The starting design is a nanobody set against a nucleotidyltransferase from Actinomycetes, possibly just one domain of it. All structures and outcomes here are computed, with each change in binding reflecting how a structure prediction model rates that variant's interface.

Target: MRATIDGTVIAEAPENDLVKIEGNWYFPPAAVTDGALSQSPTAYTCPWKGAAQYFDVVTPSGTRKDGAWSYPDLKPSAVERVGRDFAGYVAFSPGVTVGD

Starting nanobody: QVQLVESGGGSVQAGGSLRLSCAASGNTALIFIMGWFRQGPGKEREGVASISLTGGSTYYTDSVKGRFTISQDNAKNTIYLQMNSLKPEDTAMYFCAGRHYSSSLLVRVETFAYWGRGTQVTVSS

This is the structural model for those sequences.
Amino acid sequence: MRATIDGTVIAEAPENDLVKIEGNWYFPPAAVTDGALSQSPTAYTCPWKGAAQYFDVVTPSGTRKDGAWSYPDLKPSAVERVGRDFAGYVAFSPGVTVGD
Amino acid sequence: QVQLVESGGGSVQAGGSLRLSCAASGNTALIFIMGWFRQGPGKEREGVASISLTGGSTYYTDSVKGRFTISQDNAKNTIYLQMNSLKPEDTAMYFCAGRHYSSSLLVRVETFAYWGRGTQVTVSS
Repeated sequence: MRATIDGTVIAEAPENDLVKIEGNWYFPPAAVTDGALSQSPTAYTCPWKGAAQYFDVVTPSGTRKDGAWSYPDLKPSAVERVGRDFAGYVAFSPGVTVGD
Repeated sequence: QVQLVESGGGSVQAGGSLRLSCAASGNTALIFIMGWFRQGPGKEREGVASISLTGGSTYYTDSVKGRFTISQDNAKNTIYLQMNSLKPEDTAMYFCAGRHYSSSLLVRVETFAYWGRGTQVTVSS
């Protein structure tokens, strides 16, 4: 499984290492390409996952504002609901292609 | 991939001070908690202190509280451990560690994903 934007691979891992939640693929932090993300001040709190951290996606062709997010402060009930601990895993906005 | 590099270790007399540094590089945007651990001769690795990189909140184990101070320089992706009033029992290899989630400041070895190679601190009586 690859996350790609403008021909640049910004994350890659075997599908079994990913978690699919509400139609979004979440990549392990180790699978993210070095330098592909920069922290964004954009705030959002999911009612059941908790506070989100947004990131700008940085590529040679430019920067996509808020192109990625994670839940580094994941609610314990969210882990129980999903059946996997995905704290700090990274998901991507629709402008990023995920597949293979 | 996150790399952690410690520096500032050495030998000091009891009652002395040392300042440790840990520089982080690579995917540092995904690190939310950093901390210090230590491993003394014949002992298991134990937590010392941690800091939230986003909020600045800190935690200290009881044995170092009031003597050690953890701090950060976000512009340099670096944390510090100021160690004052050092005792012979503080002698250990000190490790920097990083975590990709922020739900607790408690320094438990199994919750940290990234580790430095360590720096030796020796306190003589």

Numbering runs sequentially along each chain rather than following an antibody scheme. In the nanobody's CDR1 loop, L30 nestles among target P29, V32, L37, F55 and V90, while F32 rests on target Q53 and P72. From CDR3, H100 meets target P29, Y101 lies against P72 and A87, and S102 bonds backbone to backbone with P72. Nanobody Q1, N27 and A29 add hydrogen bonds.

Each round alters the nanobody and is compared with the baseline, the best design so far.

Round 1. What does S to F at position 103, in CDR3, do?

Result: It is expected to hurt binding. S103 only grazes target P72 and D73, and with phenylalanine the model finds no reliable pose. The ring may be too bulky beside this target loop.

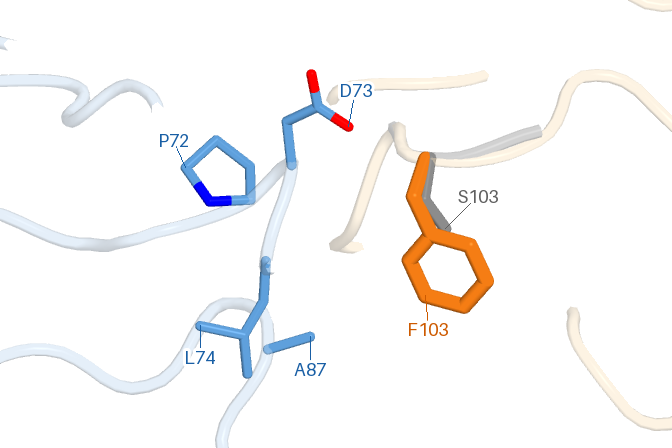
S to F at 103 near target P72 and D73, with the old side chain gray, the new one orange and target residues blue. In every panel, a dashed line is a polar contact in that particular model; the description keeps to bonds found in a majority of the models.

Round 2. What about T to N at position 54, in CDR2?

Result: Predicted affinity is essentially unchanged. Threonine brushes target Q39, whereas asparagine hydrogen-bonds to Q53, and nanobody A29 gains contact with target L37. Extra contacts need not add up to a gain, and the baseline stays.

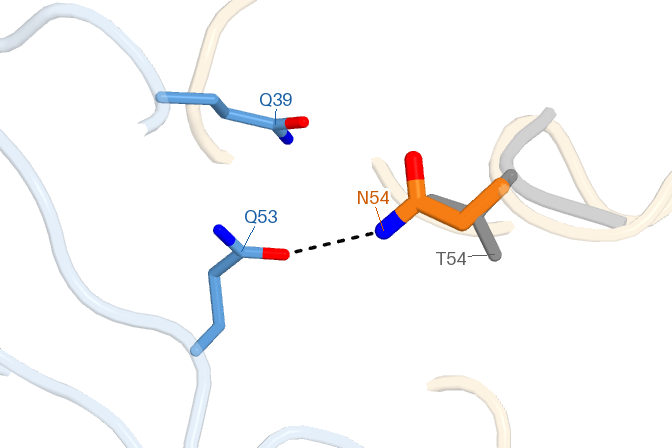
T to N at 54, with target Q39 and Q53.

Round 3. How do Y to W at position 101 and S to G at position 102 fare together?

Result: The variant is far less likely to bind, by the model, and has no dependable pose. Tryptophan may fit poorly where tyrosine meets target P72 and A87, or glycine may loosen the backbone that bonds to P72.

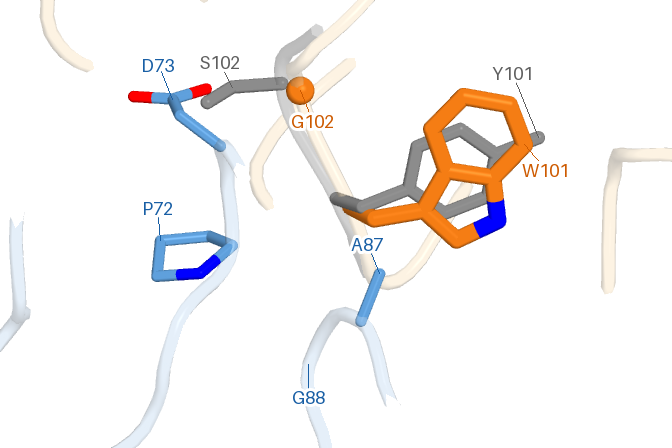
Y to W at 101 and S to G at 102, near target P72 and A87.

Round 4. What follows from H to Y at position 100, in CDR3?

Result: This is predicted to boost binding and becomes the baseline. Tyrosine keeps histidine's contact with target P29 and also reaches A87. Its larger ring plausibly covers these nonpolar residues better.

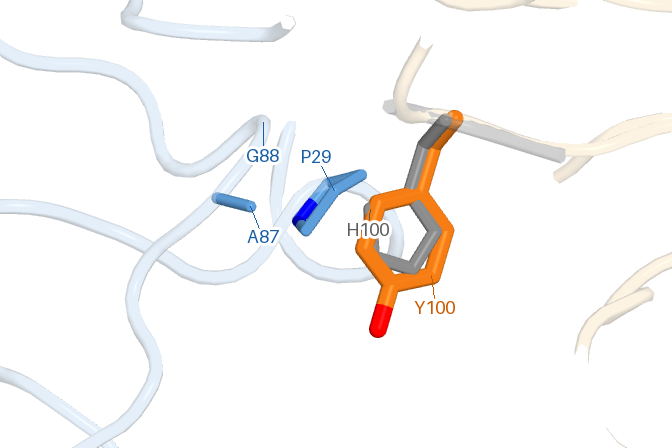
H to Y at 100, with target P29 and A87.

Round 5. What happens with Y to F at position 101 and S to W at position 102?

Result: Predicted affinity decreases sharply, and the pose becomes uncertain. Phenylalanine removes only a hydroxyl from the ring on target P72 and A87, while tryptophan adds bulk at the backbone bond to P72. Either could be responsible.

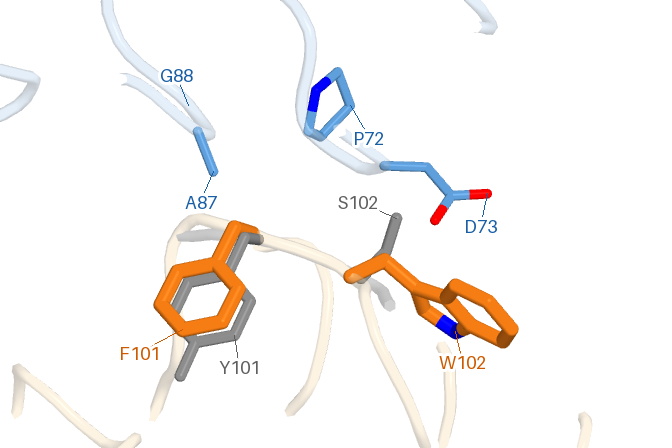
Y to F at 101 and S to W at 102, near target P72 and D73.

Round 6. What of F to I at position 32, in CDR1, with Y to S at position 100?

Result: The pair is expected to hurt badly, and the model cannot place the nanobody reliably. It removes the rings lying on target Q53 and P72 and on P29 and A87, surfaces that smaller side chains probably cannot cover.

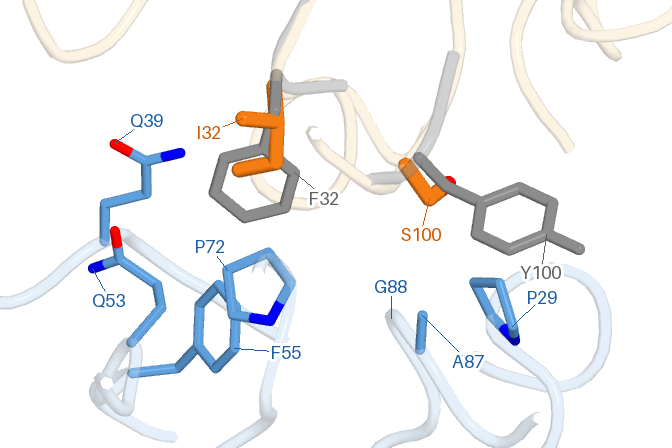
F to I at 32 and Y to S at 100, with target P29, Q53, P72 and A87.

Round 7. How does L to D at position 30, in CDR1, fare?

Result: It is predicted to diminish binding greatly, leaving no trustworthy pose. Leucine fills the hydrophobic patch of target P29, V32, L37, F55 and V90. Aspartate would bury a charge there, which is likely costly.

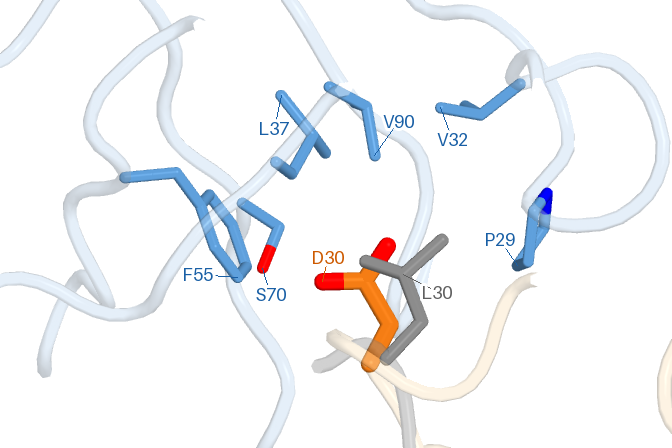
L to D at 30, overlaid on the earlier pose, among target V32, L37, F55 and V90.

Round 8. What comes of N to G at position 27, I to V at position 33 and S to R at position 102?

Result: Predicted affinity increases, and all three changes carry forward. Arginine keeps the backbone bond to target P72, packs against P72 and D73, and forms a salt bridge with D73. Glycine gives up asparagine's hydrogen bonds to target V32, D34 and G35, and position 33 makes no lasting contact either way. The charge pairing is a plausible cause, but it is not tested alone.

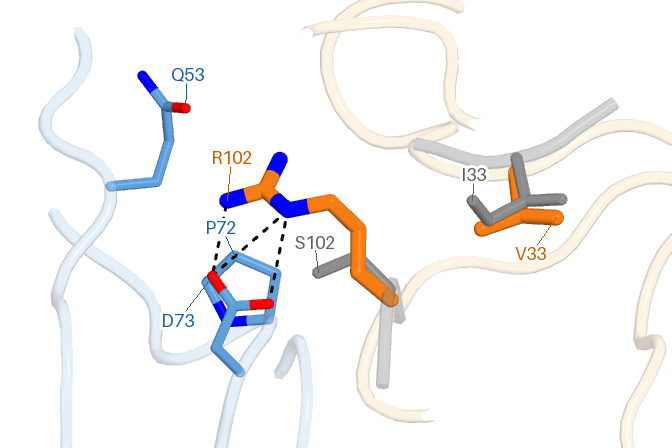
S to R at 102 and I to V at 33, with target Q53, P72 and D73.

Round 9. What does Y to M at position 114, in CDR3, do?

Result: By the model, this variant is more likely to bind, so it becomes the baseline. Tyrosine skims target P29 and A30, while methionine makes no steady contact. Nanobody A29 also loses contact with target L37, and Y100 with A87 and G88. The contacts do not explain the gain.

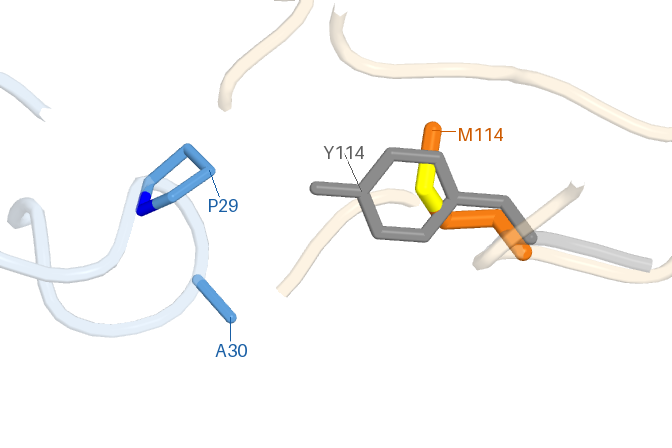
Y to M at 114, near target P29 and A30.

Round 10. And A to L at position 29, in CDR1?

Result: Predicted affinity falls steeply. Leucine packs against target L37, S38, Q39 and F55, but alanine's backbone hydrogen bond to Q39 disappears, as does the bond from nanobody Q1 to target A30. The larger side chain may push the loop out of position.

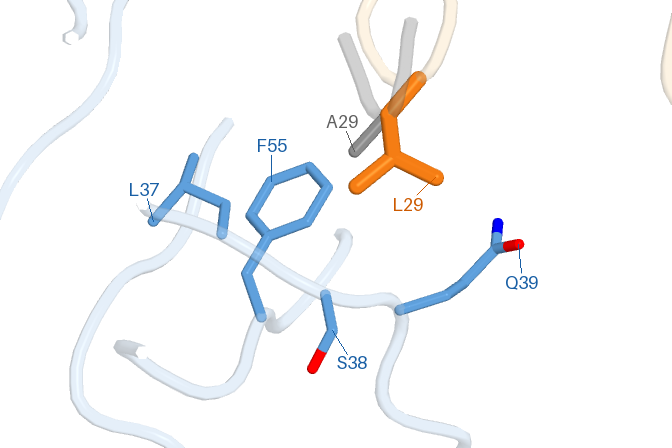
A to L at 29, with target L37, S38, Q39 and F55.

Round 11. What follows from G to D at position 27, L to Y at position 30 and Y to M at position 101?

Result: The variant is much less likely to bind, by the model, and its placement is uncertain. Aspartate may repel target D34, to which glycine's backbone now bonds. Tyrosine may overfill leucine's hydrophobic patch, and methionine removes the ring on target P72 and A87.

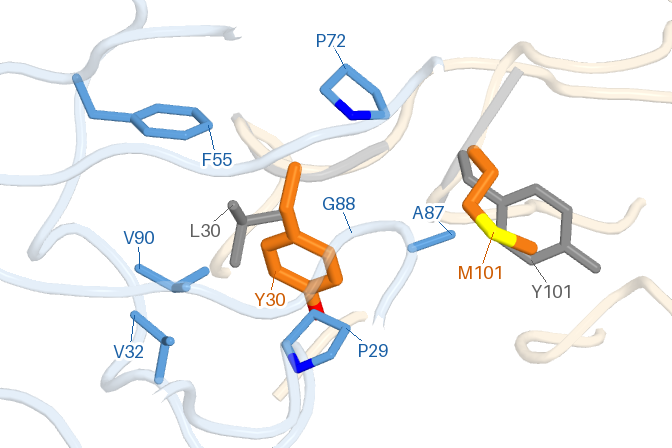
L to Y at 30 and Y to M at 101, overlaid on the earlier pose, near target F55, P72 and A87.

Round 12. How does T to N at position 54 fare alongside V to G at position 107, in CDR3?

Result: The pair is expected to help, and both changes join the baseline. Asparagine hydrogen-bonds to target Q39, where threonine has no steady contact. Position 107 stays off the target, yet nanobody S103 gains a backbone bond to target P72 and packs against D73. Glycine may let CDR3 settle, but N54 alone is neutral on an earlier baseline, and the credit here cannot be divided.

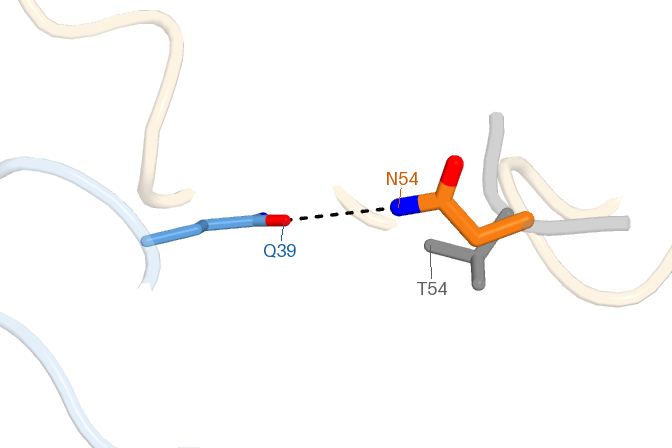
T to N at 54, with target Q39.

Round 13. What about Y to S at position 100 with R to E at position 102?

Result: They are predicted to diminish binding severely, and no convincing pose emerges. Serine removes the ring on target P29, and glutamate replaces the salt bridge to D73 with a probable repulsion.

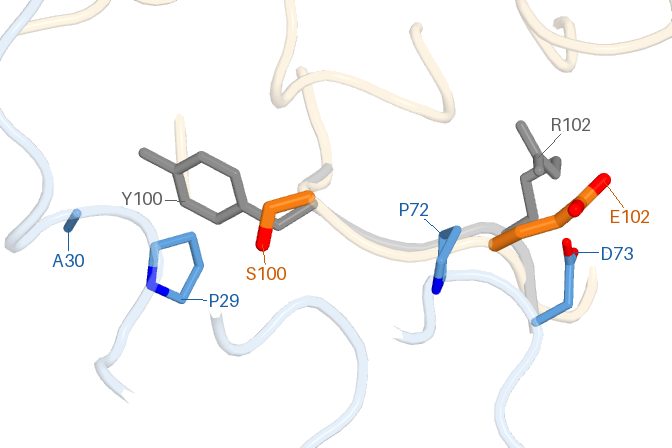
Y to S at 100 and R to E at 102, overlaid on the earlier pose, near target P29 and D73.

Round 14. What do G to L at position 27, Y to G at position 101 and S to D at position 103 do?

Result: Predicted affinity drops heavily, with no reliable pose. Leucine adds bulk near target D34, glycine strips the side chain from P72 and A87, and aspartate brings a like charge beside D73. Any of these could contribute.

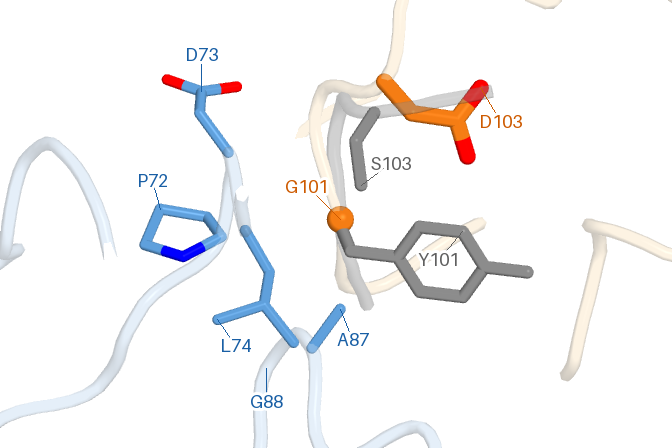
Y to G at 101 and S to D at 103, near target P72, D73 and A87.

Round 15. What of Y to I at position 100, R to Y at position 102 and S to N at position 103?

Result: These changes are expected to hurt greatly, and the model cannot settle on a pose. The ring on target P29 and the charge facing D73 both go, and asparagine may disturb serine's close fit against P72 and D73.

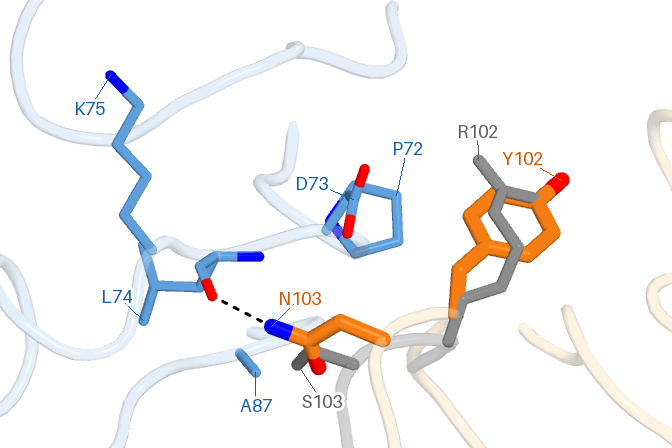
R to Y at 102 and S to N at 103, near target P72 and D73.

Round 16. How do L to A at position 30, Y to G at position 100 and R to S at position 102 fare?

Result: By the model, binding becomes far less likely and the pose doubtful. All three side chains shrink, presumably leaving the hydrophobic patch underfilled, target P29 exposed and D73 without its charge partner.

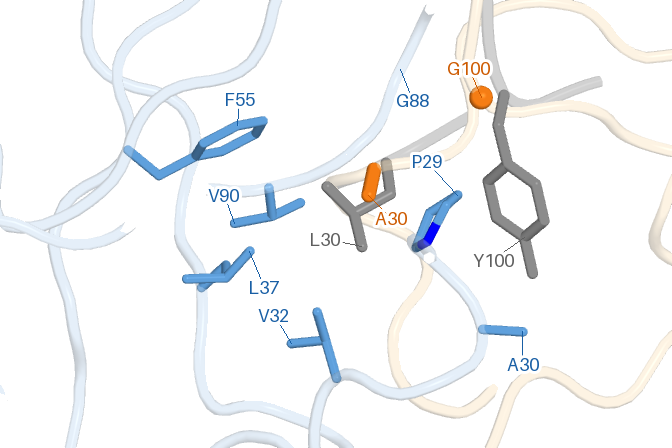
L to A at 30 and Y to G at 100, with target P29, L37 and F55.

Round 17. What does Y to M at position 101 do alone?

Result: Predicted affinity decreases greatly. Methionine keeps contact with target A87 but loses P72, and nanobody S103 loses its backbone bond to P72. Tyrosine's ring seems to brace CDR3 against that proline in a way a flexible chain cannot.

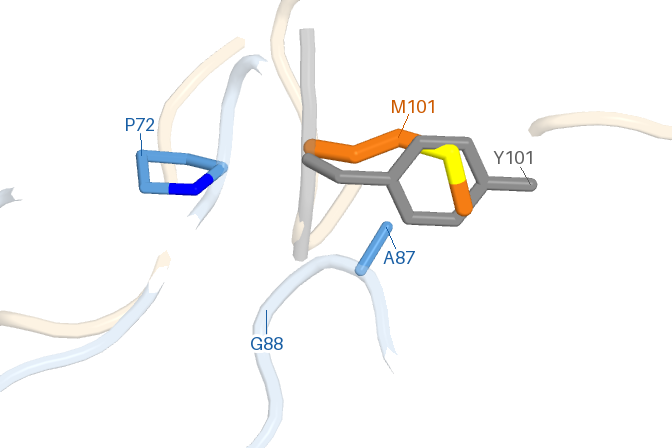
Y to M at 101, with target P72, A87 and G88.

The best design comes from round 12 and carries G27, V33, N54, Y100, R102, G107 and M114. Its modelled interface is confident, and it is predicted to be far more likely to bind than the start.

Final nanobody: QVQLVESGGGSVQAGGSLRLSCAASGGTALIFVMGWFRQGPGKEREGVASISLNGGSTYYTDSVKGRFTISQDNAKNTIYLQMNSLKPEDTAMYFCAGRYYRSSLLGRVETFAMWGRGTQVTVSS

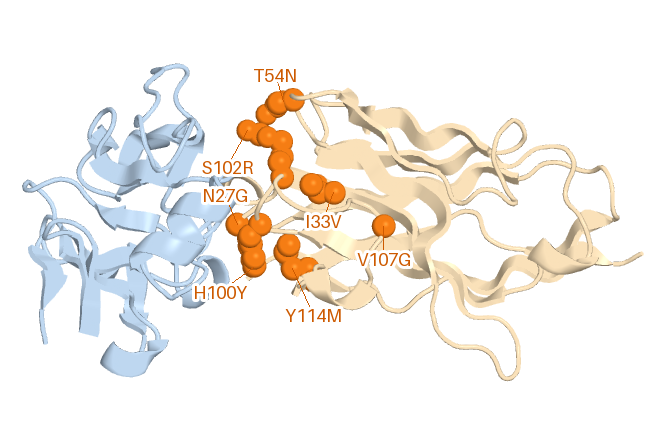
The final complex, with the target pale blue, the nanobody pale orange and side chains that differ from the start as orange spheres.

For this target, the predictions favor a nanobody with leucine at 30 in the hydrophobic patch around target F55, a small residue at 29 whose backbone can reach Q39, and tyrosines at 100 and 101 covering P29, P72 and A87. They also favor methionine over tyrosine at 114, for unclear reasons. With evidence only from combined changes, they support keeping F32 on target Q53 and P72, R102 paired with D73 and N54 bonded to Q39. The backbones of 102 and 103 should stay within reach of target P72.

The predictions argue against an acidic residue at 30, bulk at 29 or 103 and any of the tested replacements for Y101. Less certainly, they discourage small side chains at 100 and negative charges facing target D34 or D73.